# Side-chain swaps in a nanobody against a HicB-like antitoxin

The starting design was a 120-residue nanobody set against a bacterial HicB-like antitoxin domain-containing protein.

Target sequence: MKRAYPIIIKEEEGDYYVRIPDFNISTQGTDVADAIAMARDAIGLVGIDMQDDKKELPEPYSIKEESEEGDILTLVDVDFTEYRKKNDNRAVKKNLTIPSWLNEEANRAGVNFSRLLQEALMEHLNLR

Starting nanobody: EVQLVESGGGVVQPGRSLRLSCAASGFIFRVFVMHWVRQAPGKGLEWIGNIYSGGTTNYNPSLKSLVTISRDDSTNTLYLQMNSLRAEDTAIYYCARGTGFSSIEGLDYWGKGTLVTVSS

Backbone model:
């Protein structure tokens, strides 16, 4: 699920401070591009944490915050499904059955079943 | 539940240094701006400074040479280093979570504070 949230970037003395009103958080970057990346990361991380707690994500523009002259106003797109996949390190156990001869060959070769299965699933599903 | 717990306060002699800690829990610490604020007996709140998730710090100009704020995102801990303490630095020191740029107005959760007494 993809949403775009407004952010306010304020430059002061070479630092770029970011307000993310809808999530009521702040972050910062070393330039405008980094500030946008930091905001996307903060929104993604807080958003998936809220979803894990069974909370609804805030709607874009749910909190209005005034900007000042010289501030940079922009939108940051966040794909929460993709962000979760890239940042979710949780392992899930699966019970599987394979032929005995194949299990013996795999063990003899020192195969890491979990890694091989993950690679095969990514290949089959056309994921990287 | 958001919790902020300060520690490291106590009685200290003038001229000495002191490091305060703030243990954070109940939120994603590394994406929030964290602040230190103090209140001397019978006085109003005085903003000390803040630290952003990227490590950039801002300080009250009157305190800038005396304090250093740092954070450890791996242990969810905020620090305040104070040097060359004076009697006027006697106060309750609070850590707080920020939601605004650089002011007390953007602080939504506060610790209970830790007392620092600078006395000979």
């Amino acid at each position: 699920m993809k949403r775009a949230y407004p952010i306010i970037i304020k430059e002061e003395e070479g630092d770029y401070y970011v307000r993310i009103p809808d999530f009521n958080i702040s972050t910062q970057g070393t330039d405008v591009a980094d500030a946008i990346a930091m905001a996307r990361d903060a929104i993604g991380l807080v958003g998936i944490d809220m979803q894990d707690d069974k909370k609804e994500l805030p709607e874009p523009y749910s909190i209005k915050e005034e900007s000042e002259e010289g501030d940079i106003l922009t939108l940051v797109d966040v794909d929460f499904t993709e962000y979760r996949k890239k940042n979710d390190n949780r392992a899930v156990k699966k019970n599987l059955t394979i032929p005995s001869w194949l299990n013996e060959e795999a063990n003899r070769a020192g195969v890491n079943f979990s890694r091989l299965l993950q690679e095969a699933l990514m290949e089959h599903l056309n994921l990287r | 539940e958001v919790q902020l717990v300060e520690s490291g306060g106590g009685v200290v002699q003038p001229g000495r240094s002191l490091r305060l800690s703030c243990a954070a829990s109940g939120f994603i610490f590394r994406v929030f701006v964290m602040h230190w604020v103090r209140q001397a007996p019978g006085k109003g709140l005085e903003w000390i400074g803040n630290i952003y998730s990227g490590g950039t710090t801002n300080y009250n100009p009157s305190l800038k040479s005396l304090v250093t704020i740092s954070r450890d995102d791996s242990t969810n801990t905020l620090y305040l280093q104070m040097n060359s303490l004076r009697a006027e630095d006697t106060a309750i020191y609070y850590c707080a979570r920020g939601t605004g740029f650089s002011s007390i107005e953007g602080l939504d959760y506060w610790g209970k504070g830790t007392l620092v007494t600078v006395s000979s």

All structures, and all verdicts on what a swap did to binding, were computed rather than measured. Numbering runs sequentially along each chain and follows no antibody scheme.

The nanobody's CDR1 lay mainly on a target helix: I28 against target L45, V46 and D49, V31 against target A42 and L45, and R30 in a salt bridge with target D41. Its F32 and V33 reached target I25 and S26 on a strand. In CDR2, Y52 rested on target Y17, T27 and Q28, while S53, T56 and N58 hydrogen-bonded to target T27, Q28 and Y17, respectively. In CDR3, T99 met target R19, N24 and S26, and F101 lay against target K10, Y17, V18 and R19.

Each variant was made from the incumbent, the best design up to that point. Swaps always refer to nanobody residues.

## R30F and T56Y

With R30F and T56Y, predicted affinity was lower than for the starting design. Aromatic rings replaced the side chains that had paired with target D41 and hydrogen-bonded to target Q28. The variant could not be placed reliably, and neither swap could be blamed alone.

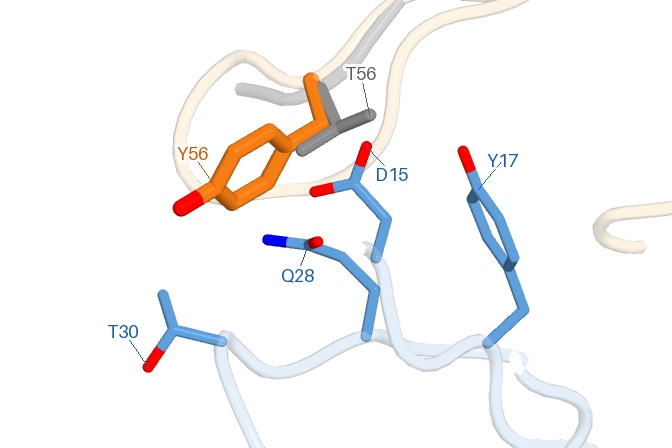
T56Y, laid onto the earlier pose, near target D15, Y17, Q28 and T30, with the old side chain gray, the new one orange and target residues blue. Here and below, any dashes link polar atoms that lie close in one sampled model; the text counts only contacts that most of the models share.

## I28V

I28V was predicted to be helpful and gave a new incumbent. The shorter CDR1 side chain still sat against L45 and D49 of the target helix but no longer reached target V46. These contacts did not explain the gain.

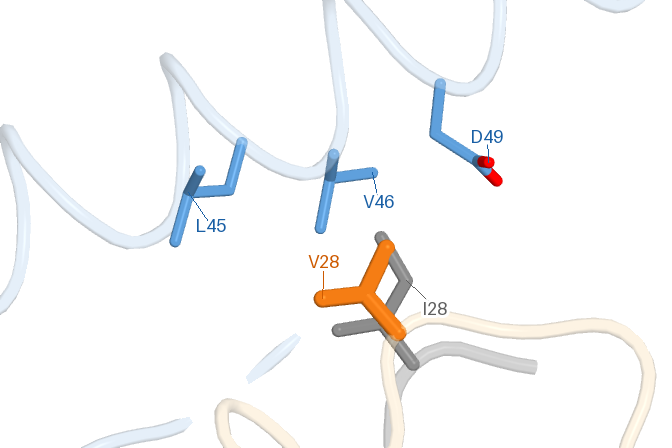
I28V beside target L45, V46 and D49.

## G55N and N58F

Combining G55N with N58F was expected to give a much weaker binder. In the incumbent's CDR2, G55 had no lasting contact and N58 only brushed target Y17. The variant had no trustworthy pose. Losing a flexible glycine may have strained the loop, but that swap was not isolated.

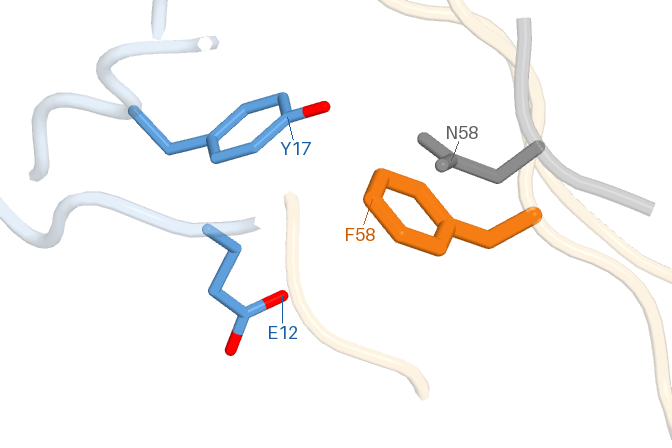
N58F with target E12 and Y17.

## S53P and G54R

The variant with S53P and G54R was superior by the score, and both swaps were kept. Proline gave up the serine's hydrogen bond to target T27, only grazing that residue and target M38. Where glycine had made no steady contact, R54 formed a salt bridge with target D34 and lay along target M38, plausibly outweighing the loss. Elsewhere, nanobody F32 gained target V46, while F101 left target K10, Y17 and V18.

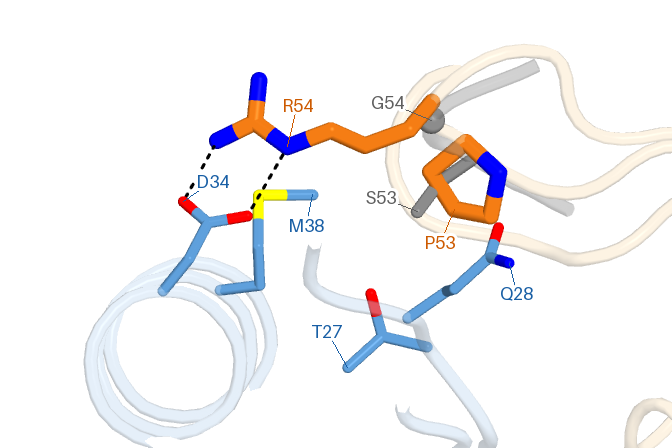
S53P and G54R among target T27, Q28, D34 and M38.

## F27Y and T56M

F27Y with T56M was predicted to be harmless but no improvement, so the incumbent stood. Position 27 lost a faint contact with target D49. Methionine traded the threonine's hydrogen bond to target Q28 for packing against target D15 and Q28, perhaps an even exchange.

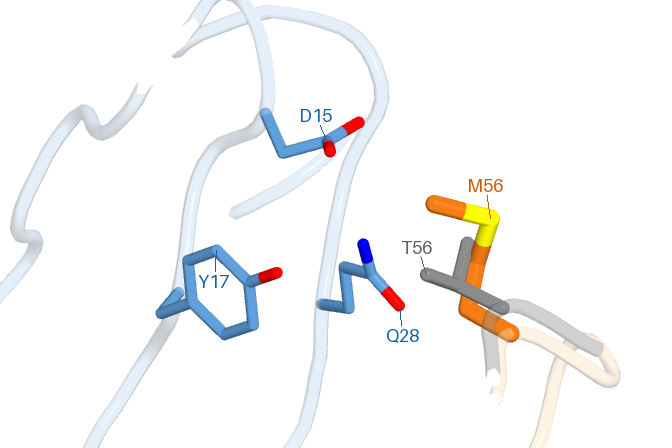
T56M near target D15, Y17 and Q28.

## R30Y and Y52T

Predicted affinity was far lower after R30Y and Y52T. One swap removed the charge facing target D41, and the other removed the ring covering target Y17, T27 and Q28. Either loss could have mattered, and no dependable pose emerged.

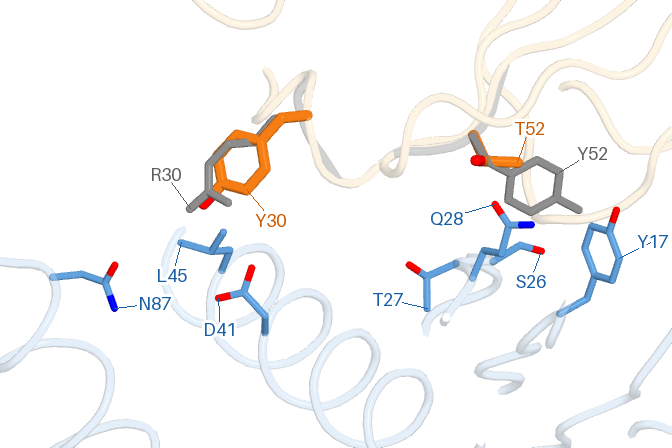
R30Y and Y52T, laid onto the earlier pose, with target Y17, T27, Q28, D41 and L45.

## T99Q

T99Q was expected to hurt badly. This CDR3 threonine had touched target N24 and made a backbone hydrogen bond to target S26. Glutamine packed against and hydrogen-bonded to target R19 and N24, and nanobody F101 also settled on R19, but the S26 bond was gone. The new contacts may have cost the loop its close fit along the strand.

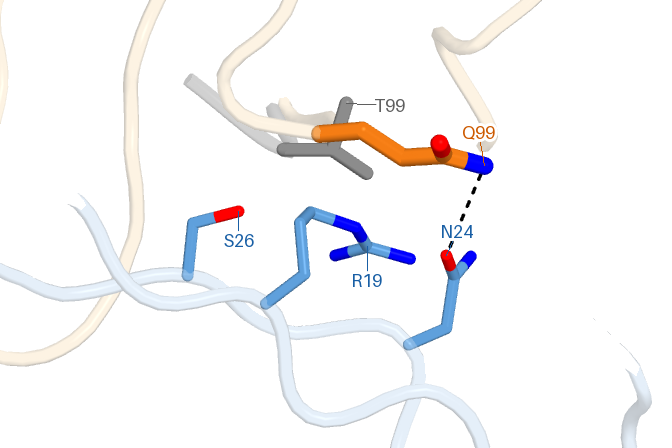
T99Q beside target R19, N24 and S26.

## V31Y

V31Y was far inferior by the score. The small CDR1 valine had rested against A42 of the target helix, and with tyrosine the nanobody found no convincing placement. There was probably too little room for a large ring.

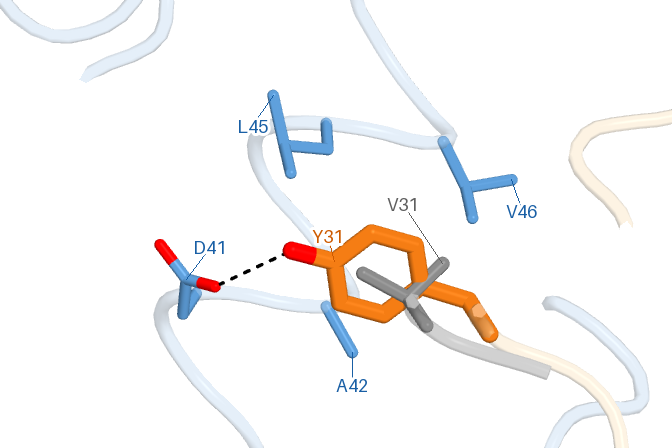
V31Y facing target D41, A42, L45 and V46.

## F101D

The F101D variant was expected to be a stronger binder and became the incumbent. By then the CDR3 phenylalanine only skimmed target R19, and aspartate made no persistent contact. The ring appeared dispensable, though the contacts left the benefit unexplained.

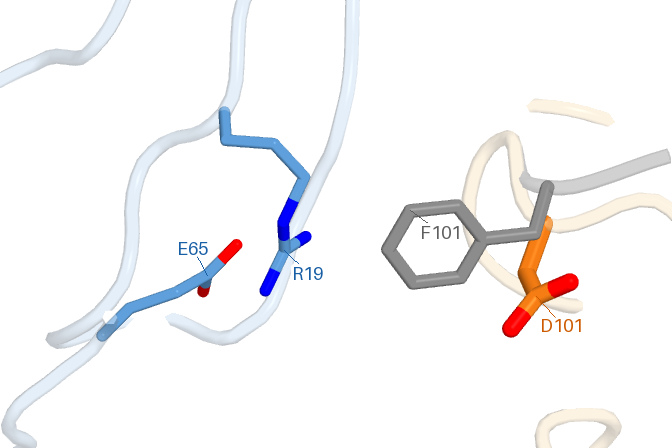
F101D with target R19 and E65.

## T56K and N58H

Together, T56K and N58H gave higher predicted affinity, and both were carried forward. T56 had leaned on target Q28, whereas the longer, positive lysine reached target D15 and formed a salt bridge. Histidine turned a glancing contact with target Y17 into packing and a hydrogen bond, and nanobody Y52 gained target S26. Either CDR2 swap could have supplied the benefit.

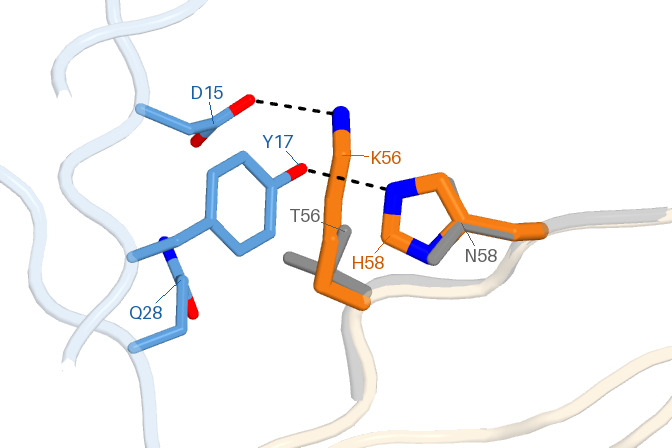
T56K and N58H near target D15, Y17 and Q28, with the old binder laid onto the new pose.

## R54G and T99I

R54G with T99I was predicted to be very harmful. Glycine lost the salt bridge to target D34 and most of the contact with target M38. Isoleucine kept target N24 but lost target R19, which T99 touched in the incumbent. Nanobody P53 settled on target T27, while Y52 left target S26. Both loops may have contributed to the drop.

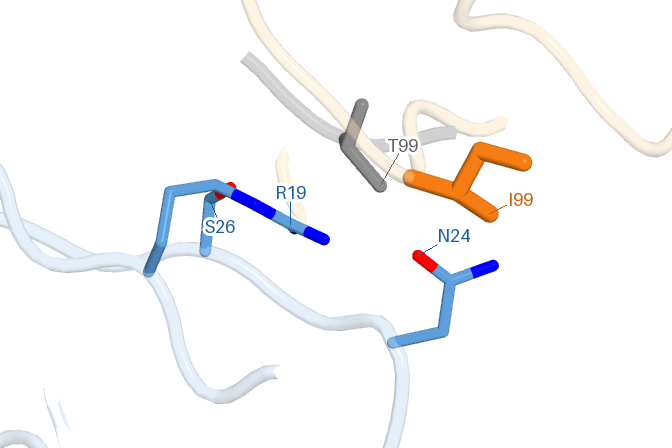
T99I beside target R19, N24 and S26.

## H58I

H58I left predicted affinity about the same and was not adopted. Isoleucine still lay against target Y17, without the hydrogen bond, and nanobody Y52 lost target S26. Packing therefore seemed sufficient at position 58.

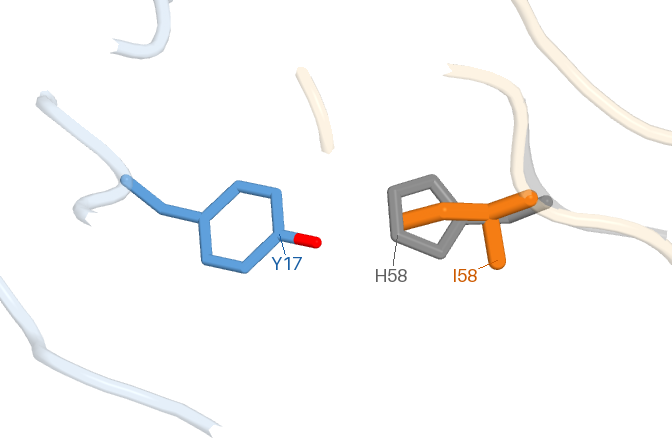
H58I next to target Y17.

## V28K and R54D

V28K and R54D made what was expected to be a far weaker binder, with no reliable pose. Lysine put a charge where valine had met target L45 and D49. Aspartate replaced the partner of target D34 with a like charge, so repulsion was a plausible contributor.

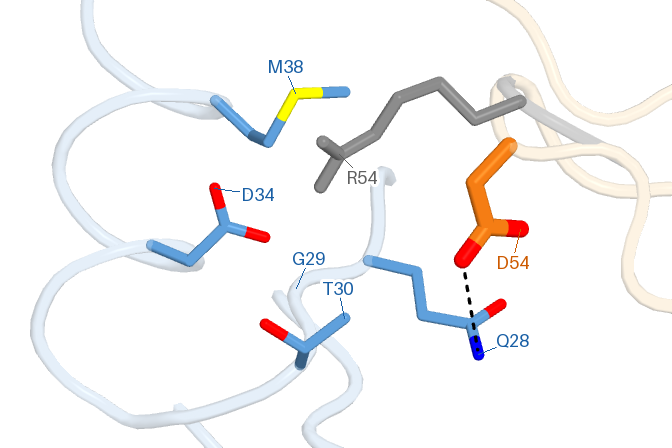
R54D near target Q28, T30, D34 and M38.

## F32Y

By the score, F32Y was roughly level with the incumbent, which stayed. Either ring at this CDR1 position lay against target I25 and V46, and the added hydroxyl seemed to be tolerated without contributing.

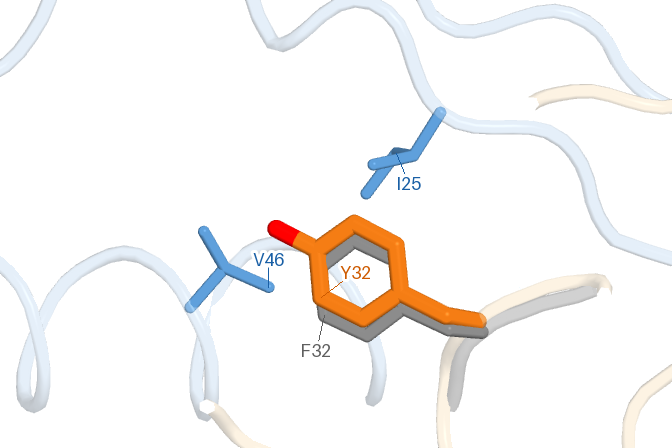
F32Y with target I25 and V46.

## F32Y and R54G

Pairing F32Y with R54G was expected to hurt. Y32 kept target I25 and V46, but glycine again lost target D34 and hardly reached target M38. The backbone bond to target S26 passed from nanobody G100 to T99, Y52 left that target residue, and P53 gained target T27. Since F32Y alone had been neutral, losing the arginine was the likely cause.

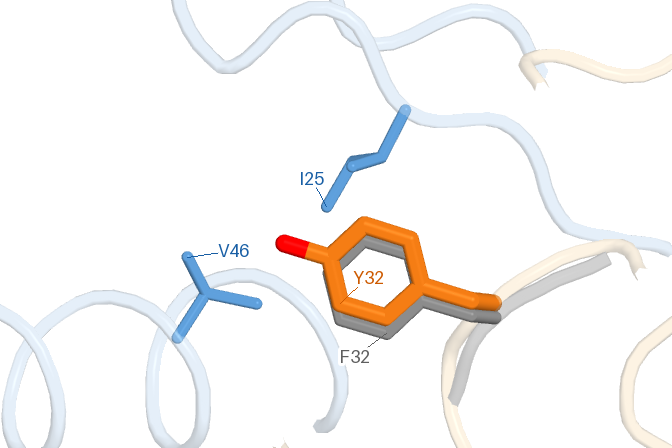
The F32Y swap of this pair, with target I25 and V46.

## Y52S

Y52S brought much lower predicted affinity. Tyrosine had spanned target Y17, S26, T27 and Q28, whereas serine scarcely reached Q28. The nanobody shifted, and its F32, V33 and K56 lost their packing on target V46, S26 and D15, respectively. New contacts from its V28, V31 and P53 did not compensate, suggesting that the ring had helped seat the whole interface.

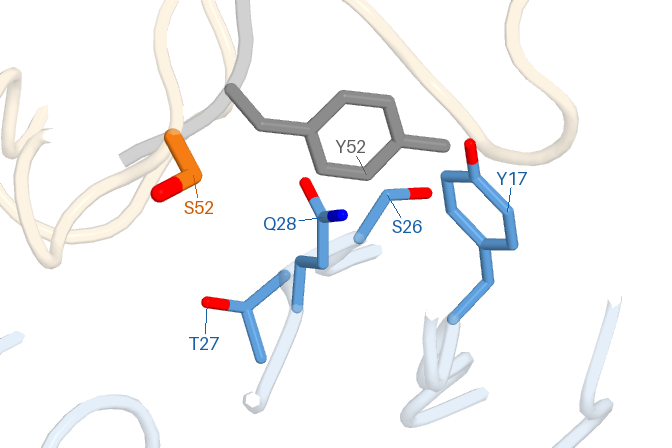
Y52S over target Y17, S26, T27 and Q28.

## R54M

On its own, R54M was predicted to be strongly harmful. Methionine preserved the packing on target M38 but could not form the salt bridge with target D34, pointing to charge as the arginine's main contribution. The contacts did not explain why this variant fell further than the one pairing R54G with F32Y.

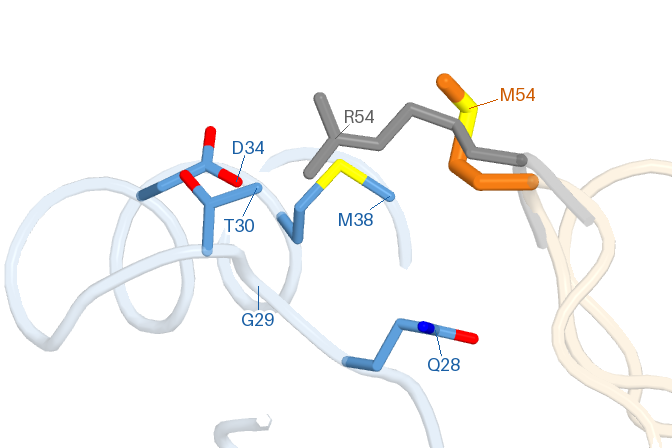
R54M near target Q28, T30, D34 and M38.

## Y52W and R54Y

The variant carrying Y52W and R54Y was greatly inferior by the score. Tryptophan covered target Y17, S26 and T27 but missed Q28, and Y54 kept target M38 without the bridge to D34. The pose moved, and nanobody F32, V33 and K56 again lost packing contacts. The missing charge might have sufficed for the drop, so the effect of tryptophan remained uncertain.

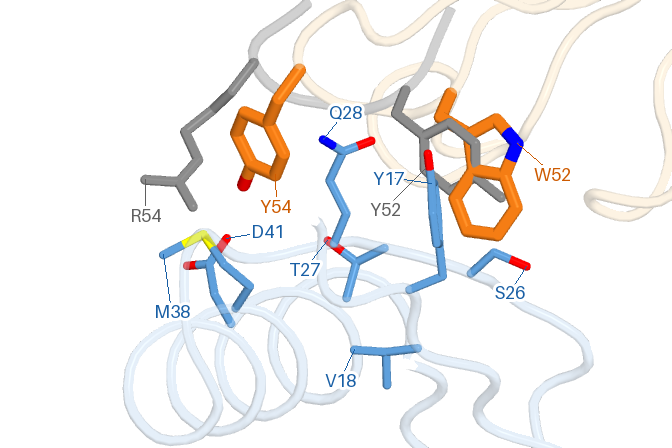
Y52W and R54Y among target Y17, S26, T27, Q28 and M38.

## The resulting design and what the target wants

The best design was the incumbent established by T56K and N58H, which also carried I28V, S53P, G54R and F101D. It was far superior to the start by the score, and its interface was modelled with confidence.

Final nanobody: EVQLVESGGGVVQPGRSLRLSCAASGFVFRVFVMHWVRQAPGKGLEWIGNIYPRGKTHYNPSLKSLVTISRDDSTNTLYLQMNSLRAEDTAIYYCARGTGDSSIEGLDYWGKGTLVTVSS

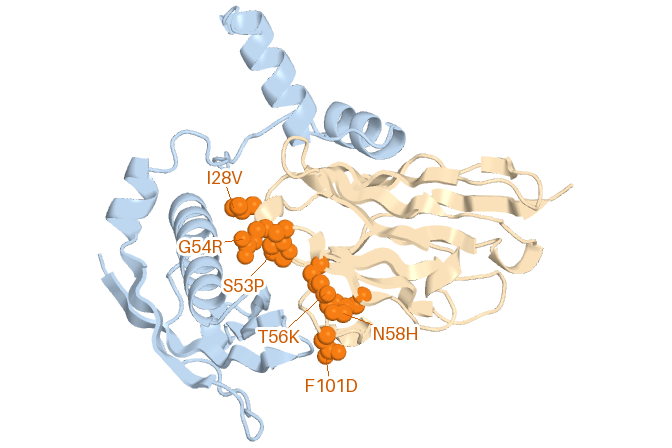
The whole final complex, with the target pale blue, the nanobody pale orange and side chains that differ from the start as orange spheres.

The predictions favored positive side chains facing the target's acidic residues. The clearest case was nanobody R54 against target D34. Its K56 and R30 paired with target D15 and D41, though those positions were never changed alone. On the target's strands, the predictions favored a broad tyrosine at nanobody position 52 and a compact threonine at 99, with the neighboring G100 backbone bonded to target S26. Histidine or isoleucine at 58 served about equally against target Y17.

Along the target helix, the preferred CDR1 had small hydrophobic valines at 28 and 31, with either phenylalanine or tyrosine at 32. In CDR3, aspartate was preferred to phenylalanine at 101 despite making no steady contact. The changes to avoid, by these predictions, were removing the positive charge at 54, shrinking the ring at 52, placing a bulky ring at 31 and lengthening 99 to glutamine.